Student: An exposed phenylalanine sits among leucines and charged side chains on our target, thiamine-phosphate synthase from Thermus thermophilus. The binder is a helical miniprotein of 66 residues.

Target sequence: MLGRLYLVVTPRPGWSLEATLDRTERALAGGVEVVQLRAKDWEARPTLALGERMLALARRYGVPFFLNDRPDLAALLGADGVHLGQNDLTPEEARRFFAGMVGRSTHAPEQALRALEEGVDYLSVGPVWETPTKPGRPAAGLAYVRWAAENLGEKPWYAIGGIDLGNLDQVLEAGARRIVVVRAILDAPDPERAARALRERLYGVA

Starting binder: MKNIDVDELSDEEFKQLLFDIEDLRYLLMALAAAIPDEKERLRIARRFIKKYPKDLRKWLEMRAKQ

Structure prediction before any mutation:
């Protein structure tokens, strides 16, 4: 079952592999429930090297591990899932050679409805606000979150894009119960404490 | 820089592209393990590689040196 607090790990310039893993482990200790590696523009070998260690770490905490964009590398790692954007292989194409869970980014209701027909394991809804993580993508806003809450039924879905403890209440009021975060945990002075605070707020609303 | 149209490459040229670029050999391995039909493997691979214009650019530069 997919939990409410989903961390995307985007390696930062200047971080060693050990530093990236340490921050990930602190986040897991704080209660992160899903971890994705998003190594944008990395070559395959370094992605696999970090991915192998991050998968092992996530499994020690009983947390599913997703790889971004590359169902071929996800298959080689034995990842629990792959996350696909709108310009990646379709879920049908990825399932030809990857048997794990499939997540799908969506940015508008028509994409979300298509993801439901594709039979994905979850979809993301966003970005709620613009973020440096995906520059140039216009915000879909809280209106899209409200639409998702009213229309996606029991399919797991995650609000994503600029979410932190300071704006989380707005996202929850709009109807989200699952969130994806990047900077709010990864760049926090204390990732364990940041994860714990977000998780407590998420589960405090039922 | 002009986009390369991988769909205009012959199957032989396209297989050489996939072989020449180490990062894409992982895709070949995954497809070969899962899909016995070569035409189908190449069709999926052609769609996949369109997301990676930097690898296509590197390949063109390699061939220009020869």
């Amino acid at each position: 079952m997919l939990g409410r607090l989903y961390l995307v790990v985007t390696p930062r310039p200047g971080w060693s592999l050990e530093a990236t893993l340490d921050r990930t482990e602190r986040a897991l200790a704080g209660g992160v429930e899903v971890v994705q590696l998003r190594a944008k523009d990395w070559e395959a070998r370094p992605t696999l090297a970090l991915g192998e260690r991050m998968l092992a770490l996530a499994r020690r905490y009983g947390v599913p591990f997703f790889l971004n964009d590359r169902p071929d590398l996800a298959a080689l790692l034995g990842a629990d899932g792959v996350h696909l954007g709108q310009n990646d292989l379709t879920p049908e194409e990825a399932r030809r050679f990857f048997a794990g869970m499939v997540g799908r980014s969506t940015h508008a209701p028509e994409q979300a409805l298509r993801a439901l027909e594709e039979g994905v394991d979850y979809l993301s809804v966003g970005p709620v606000w613009e973020t440096p993580t995906k520059p140039g993508r216009p915000a879909a806003g809280l209106a899209y979150v409200r639409w998702a809450a009213e229309n996606l039924g029991e399919k797991p879905w995650y609000a994503i894009g600029g979410i932190d403890l300071g704006n989380l209440d707005q996202v929850l009021e709009a109807g989200a119960r699952r969130i994806v975060v990047v900077r709010a945990i990864l760049d926090a002075p204390d990732p364990e404490r940041a994860a714990r605070a977000l998780r407590e707020r998420l589960y405090g609303v039922a | 820089m002009k986009n390369i149209d991988v769909d205009e490459l012959s199957d032989e040229e396209f297989k050489q592209l996939l072989f020449d670029i180490e990062d894409l050999r992982y895709l070949l391995m995954a497809l070969a393990a899962a899909i016995p039909d070569e035409k189908e493997r190449l069709r999926i691979a052609r769609r996949f590689i369109k997301k990676y214009p930097k690898d296509l650019r590197k390949w063109l530069e390699m061939r220009a040196k020869q």

How do they meet?

Tutor: All the structures and outcomes we discuss are computed, and none is measured. In the binder's second helix, Tyr26 lies against target Ala44, Leu48, Leu73 and Leu76, while binder Leu31 and Ala34 meet that phenylalanine, target Phe97. The third helix faces a charged stretch that includes target Asp88, Glu93 and Arg96. Each candidate is built on the current lead, initially this design, and compared with it.

Student: If L27W+F48R goes into the binder, is the complex more or less stable?

Tutor: Far less stable, by prediction. Binder Leu27 and Phe48 originally both rest against target Asp72, with Phe48 also reaching target Arg70 and Leu89. Afterward, no reliable binding arrangement emerges. Tryptophan may crowd the spot, and arginine may repel target Arg70.

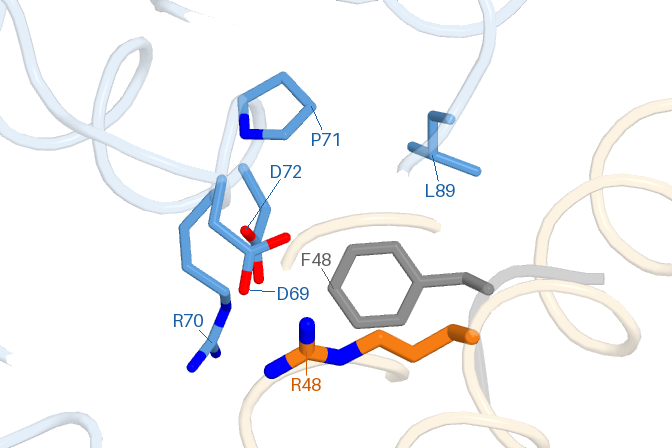
F48R near target Asp69, Arg70, Asp72 and Leu89, with the old side chain gray, the new one orange and target residues blue. Each close-up shows one of several predicted models, with close polar atoms joined by dashes; the text follows the consensus of the predictions, so the two can differ.

Student: Does D23H+R47H improve recognition of the target?

Tutor: No, predicted recognition worsens sharply. Binder Asp23, in the second helix, hydrogen-bonds to the backbone of target Ala44, and binder Arg47, in the third, forms a salt bridge with target Glu93. Mostly neutral histidines probably replace neither well, and the binder's placement becomes uncertain.

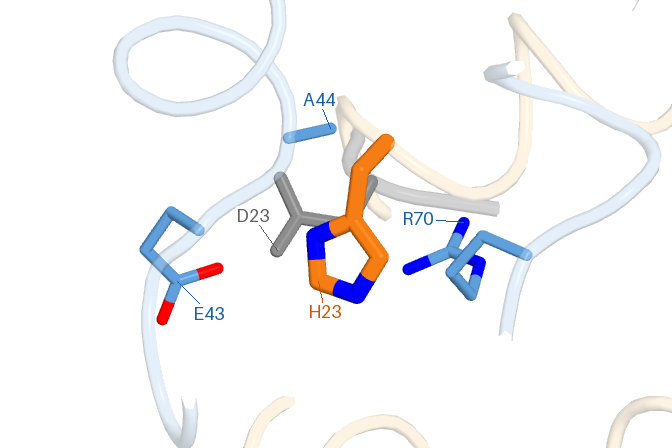
D23H beside target Glu43, Ala44 and Arg70.

Student: Suppose someone swaps in E22D+R47S. Is that an upgrade for binding?

Tutor: No, a predicted downgrade. Binder Glu22 pairs with target Arg45, which the shorter aspartate seems unable to reach. Binder Ser47 holds target Glu93 by a hydrogen bond in place of a salt bridge, and binder Asp23 loses its contacts with target Ala44. Neither mutation can be blamed alone.

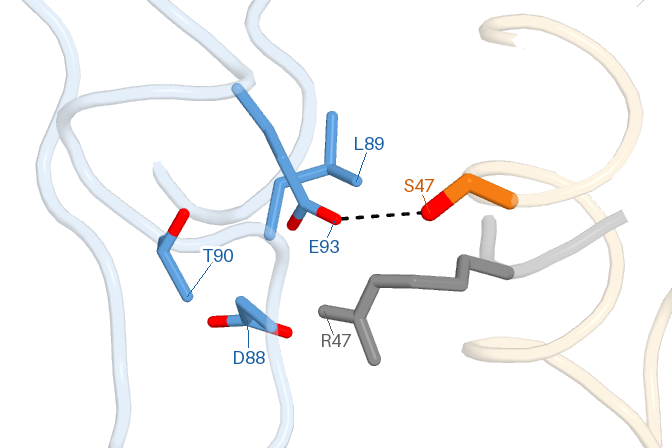
R47S beside target Asp88, Leu89, Thr90 and Glu93.

Student: Does F48W+R63I raise, lower or preserve binding?

Tutor: It lowers predicted binding greatly, leaving no dependable model of the complex. Binder Arg63, in the fourth helix, has no lasting target contact to lose. That casts suspicion on the tryptophan, whose larger ring may not fit between target Arg70 and Leu89.

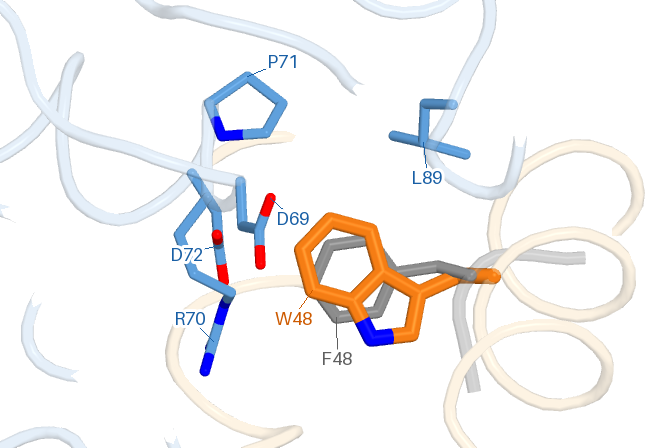
F48W near target Asp69, Arg70, Asp72 and Leu89.

Student: Would I35E+K58T make the complex more or less stable?

Tutor: Probably less stable, though the prediction leaves doubt. Binder Ile35, in a loop, leans on target Arg96, and glutamate makes a salt bridge there instead. But binder Glu40 loses its own bridge to that arginine, and binder Thr58 gives up the lysine's bridge to target Glu43. A new charge pair need not be a net gain.

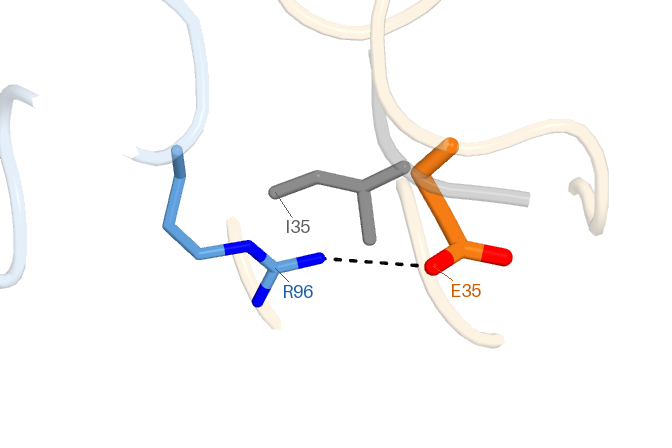
I35E beside target Arg96.

Student: Is the target better recognized with E22Q+D23Q?

Tutor: No, computed recognition is much worse, with no trustworthy placement. Glutamines can still hydrogen-bond, but they lack the acids' charge, which plausibly matters near target Arg45 and Arg70.

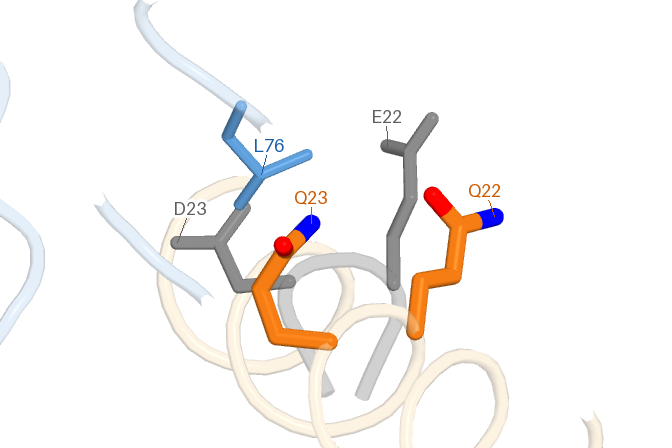
E22Q+D23Q with target Leu76, the old binder overlaid on the new pose.

Student: Would swapping in E22W+Y26E be an upgrade?

Tutor: No, a large predicted downgrade, and the new contacts are too uncertain to read. The binder loses both the acid that pairs with target Arg45 and the ring covering target Leu48, Leu73 and Leu76. Glutamate is likely a poor partner for such an oily patch.

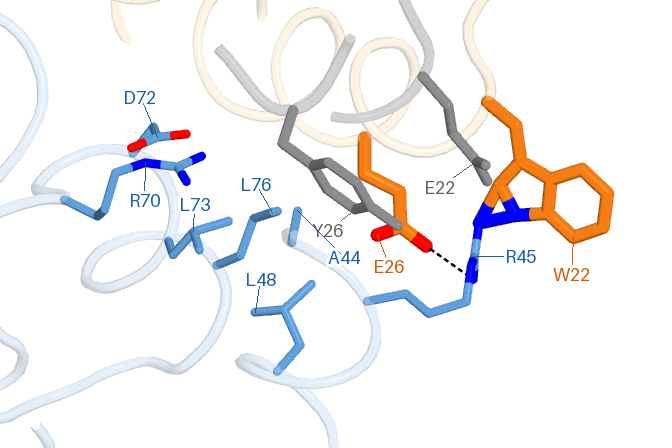
E22W+Y26E near target Ala44, Arg45, Leu48, Leu73 and Leu76.

Student: Tell me whether E22Y+R47A raises, lowers or preserves binding.

Tutor: It lowers modelled binding. Binder Tyr22 lies against target Arg45 and hydrogen-bonds to it, while binder Ala47 only grazes target Leu89 and Glu93. Both original salt bridges are gone, and new ones elsewhere, such as binder Lys51 to target Glu93, apparently don't compensate.

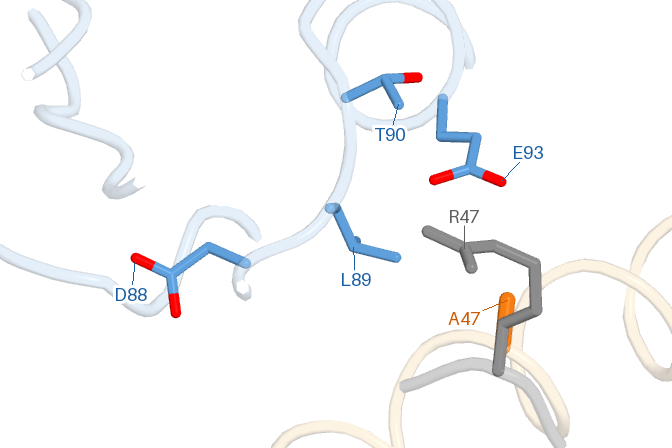
R47A beside target Asp88, Leu89, Thr90 and Glu93.

Student: With K2E+D55H, is the complex more or less stable?

Tutor: More stable in the prediction, so this becomes the current lead. Neither position, one near the binder's N-terminus and one in its fourth helix, steadily touches the target before or after. Binder Arg47 gains a hydrogen bond to the backbone of target Asp88, but other contacts disappear, so the cause is unclear.

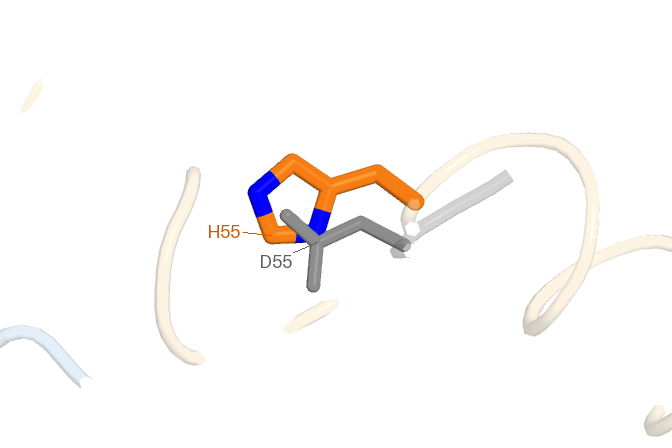
D55H, with no target residue close enough to draw.

Student: Does A34G+R47S confer better recognition?

Tutor: Yes, predicted recognition improves, and both mutations carry forward. Binder Gly34 only brushes target Phe97, where alanine sat snugly, and binder Ser47 trades the salt bridge with target Glu93 for a hydrogen bond. Meanwhile, binder Met29 and Ala30 now reach target Leu76, and binder Ile35 reaches target Phe97. Smaller side chains may let the second helix settle closer, though R47S also appears in an earlier losing pair.

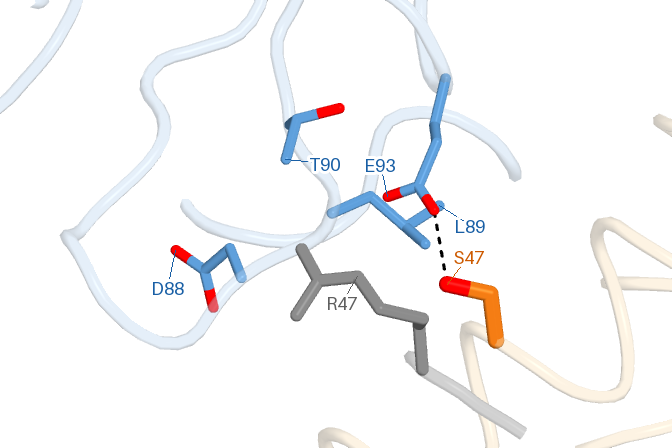
R47S near target Asp88, Leu89, Thr90 and Glu93.

Student: Suppose F14L+G34A+S47R+Y52H goes in. An upgrade?

Tutor: No, a computed downgrade. Binder Ala34 and Arg47 regain their old contacts, while the newly acquired packing against target Leu76 and Phe97 vanishes, which fits the settling idea. Two other mutations blur the test: binder His52, in a loop, hydrogen-bonds to target Asp69 and Asp88 much as tyrosine does, and binder position 14 stays off the interface.

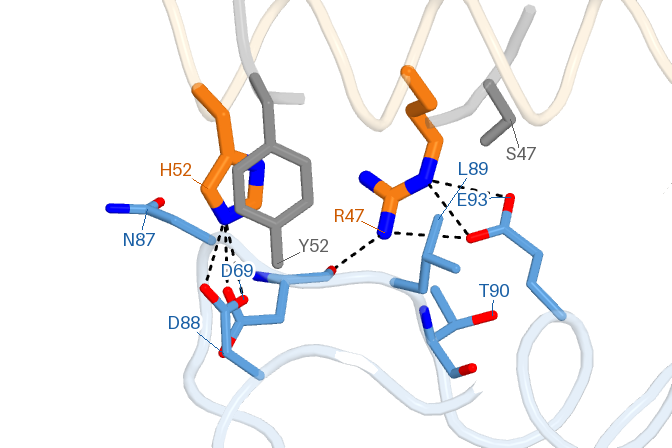
S47R+Y52H near target Asp69, Asp88, Leu89 and Glu93.

Student: Is binding raised, lowered or preserved by F19Q+M29K?

Tutor: Lowered severely, the prediction says, with no convincing docked arrangement. In the current lead, binder Met29 touches target Leu76, whereas binder Phe19, in the first helix, has no steady target partner. The ring might support the binder's own fold, but this pair doesn't separate the effects.

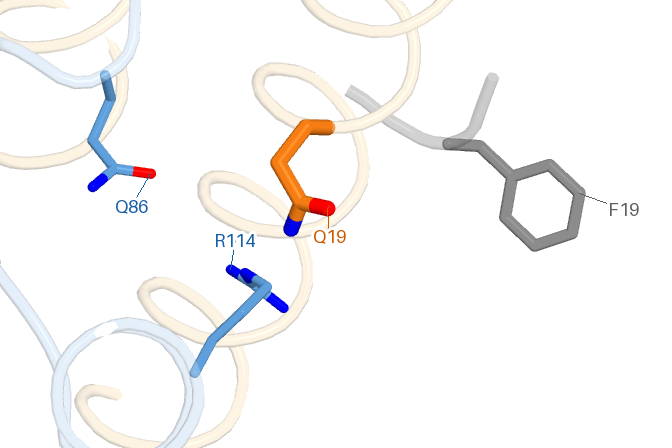
F19Q with target Gln86 and Arg114, the old binder overlaid on the new pose.

Student: If Y26K+I35Q goes in, does the complex gain or lose stability?

Tutor: It is expected to lose a great deal, and the binder's position becomes doubtful. Binder Tyr26 covers the target's leucine patch, and binder Ile35 lies against target Arg96 and Phe97. Flexible polar replacements probably undermine both areas of packing.

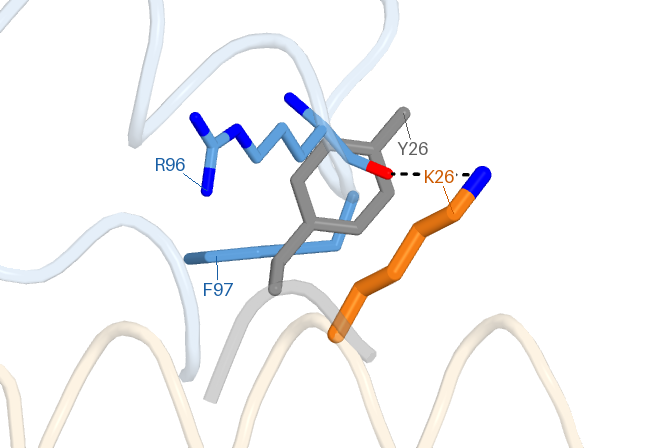
Y26K with target Arg96 and Phe97, the old binder overlaid on the new pose.

Student: Does L31M+S47A+F48I+K51N improve recognition?

Tutor: No, modelled recognition falls steeply, and no clear binding mode remains. These mutations disturb binder Leu31 on target Phe97, binder Phe48 on target Arg70 and Leu89, and the polar links from binder Ser47 and Lys51 to target Glu93. Any of them could contribute.

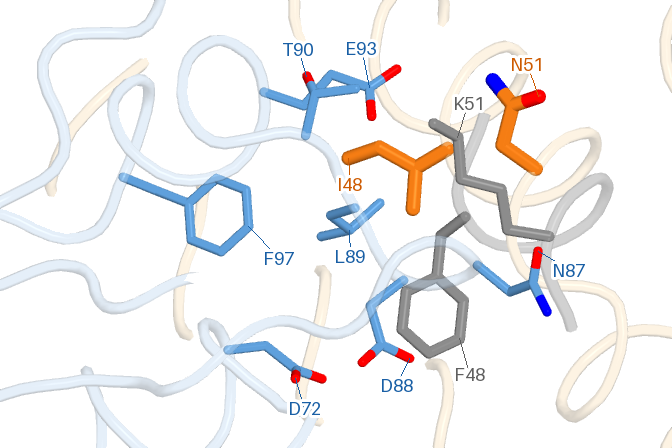
F48I+K51N near target Asp72, Asp88, Leu89, Glu93 and Phe97.

Student: Would K15I+M29K+K39Q+K50R be an upgrade?

Tutor: Yes, a slight predicted upgrade, and all four join the current lead. Binder Lys29 rests on target Leu76 as methionine did, presumably through its hydrocarbon stem. The other positions have no lasting target contact either way, so the gain is unexplained. Since M29K is tolerated here, F19Q looks the likelier cause of that earlier loss.

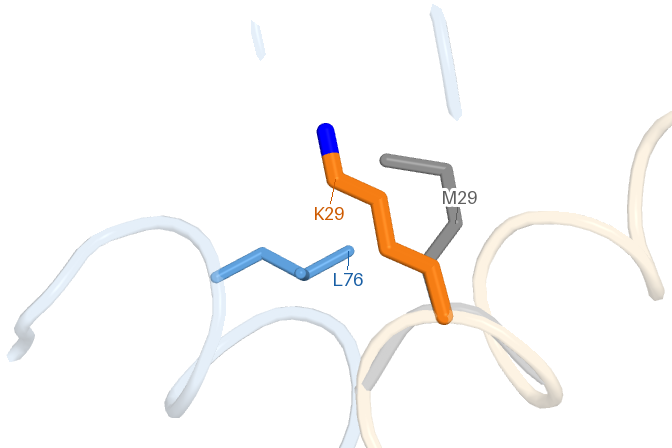
M29K beside target Leu76.

Student: Does A32N+I49V raise, lower or preserve binding?

Tutor: It raises predicted binding, and both mutations are kept. These positions, in the binder's second and third helices, make no steady target contact before or after. They might adjust how the helices sit together, but the contacts offer no explanation.

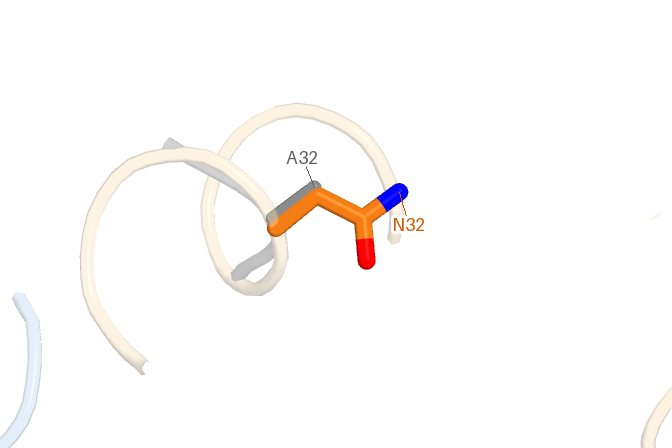
A32N, with no target residue near enough to show.

Student: Is the complex more or less stable with A30V+S47K?

Tutor: Far less stable, as computed. Binder Val30 touches the same target residues as alanine, Asp72, Leu76 and Phe97, and binder Lys47 replaces serine's hydrogen bond to target Glu93 with a salt bridge. Yet binder Asp23 loses its bridge to target Arg70, binder Leu27 its backbone hydrogen bond to target Asp72, and binder Lys29 its contact with target Leu76. Added bulk at either position may wedge the second helix away.

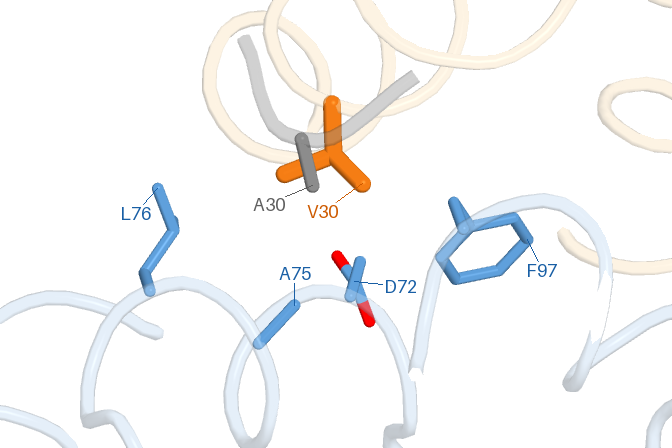
A30V among target Asp72, Ala75, Leu76 and Phe97.

Student: Which design comes out best overall?

Tutor: The one carrying K2E+K15I+M29K+A32N+A34G+K39Q+R47S+I49V+K50R+D55H. It is predicted to bind far better than the start, with a confidently modelled interface.

Final binder: MENIDVDELSDEEFIQLLFDIEDLRYLLKALNAGIPDEQERLRIARSFVRKYPKHLRKWLEMRAKQ

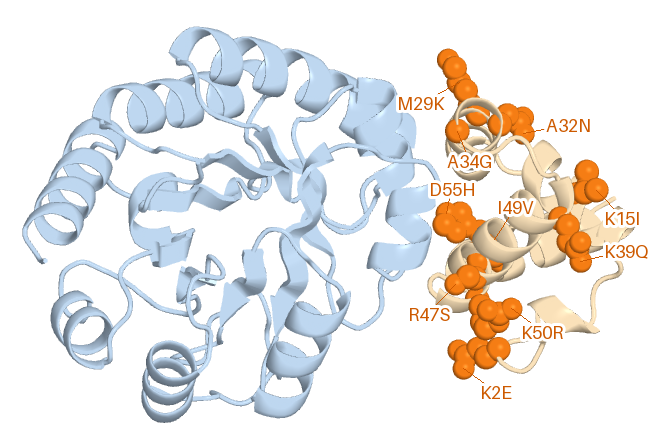
The whole final complex, with the target pale blue, the binder pale orange and side chains that differ from the start as orange spheres.

Student: So what does this target want from a binder?

Tutor: The predictions favor close hydrophobic packing bordered by matched charges, though mutations come in groups here, so individual roles are inferred. The packing comes from binder Tyr26 on the target's leucine patch, binder Leu31 and Ile35 on target Phe97, and binder Phe48 against target Arg70 and Leu89. Around it, the favored design keeps acids at binder positions 22, 23 and 40 for target Arg45, Arg70 and Arg96, with binder Lys51 and Tyr52 engaging target Asp88.

The predictions also favor small side chains in combination at binder positions 30, 34 and 47, here alanine, glycine and serine. They disfavor charge at binder position 26, replacing binder Phe48 or the acids at 22 and 23, and gaining a salt bridge at the expense of the second helix's close fit.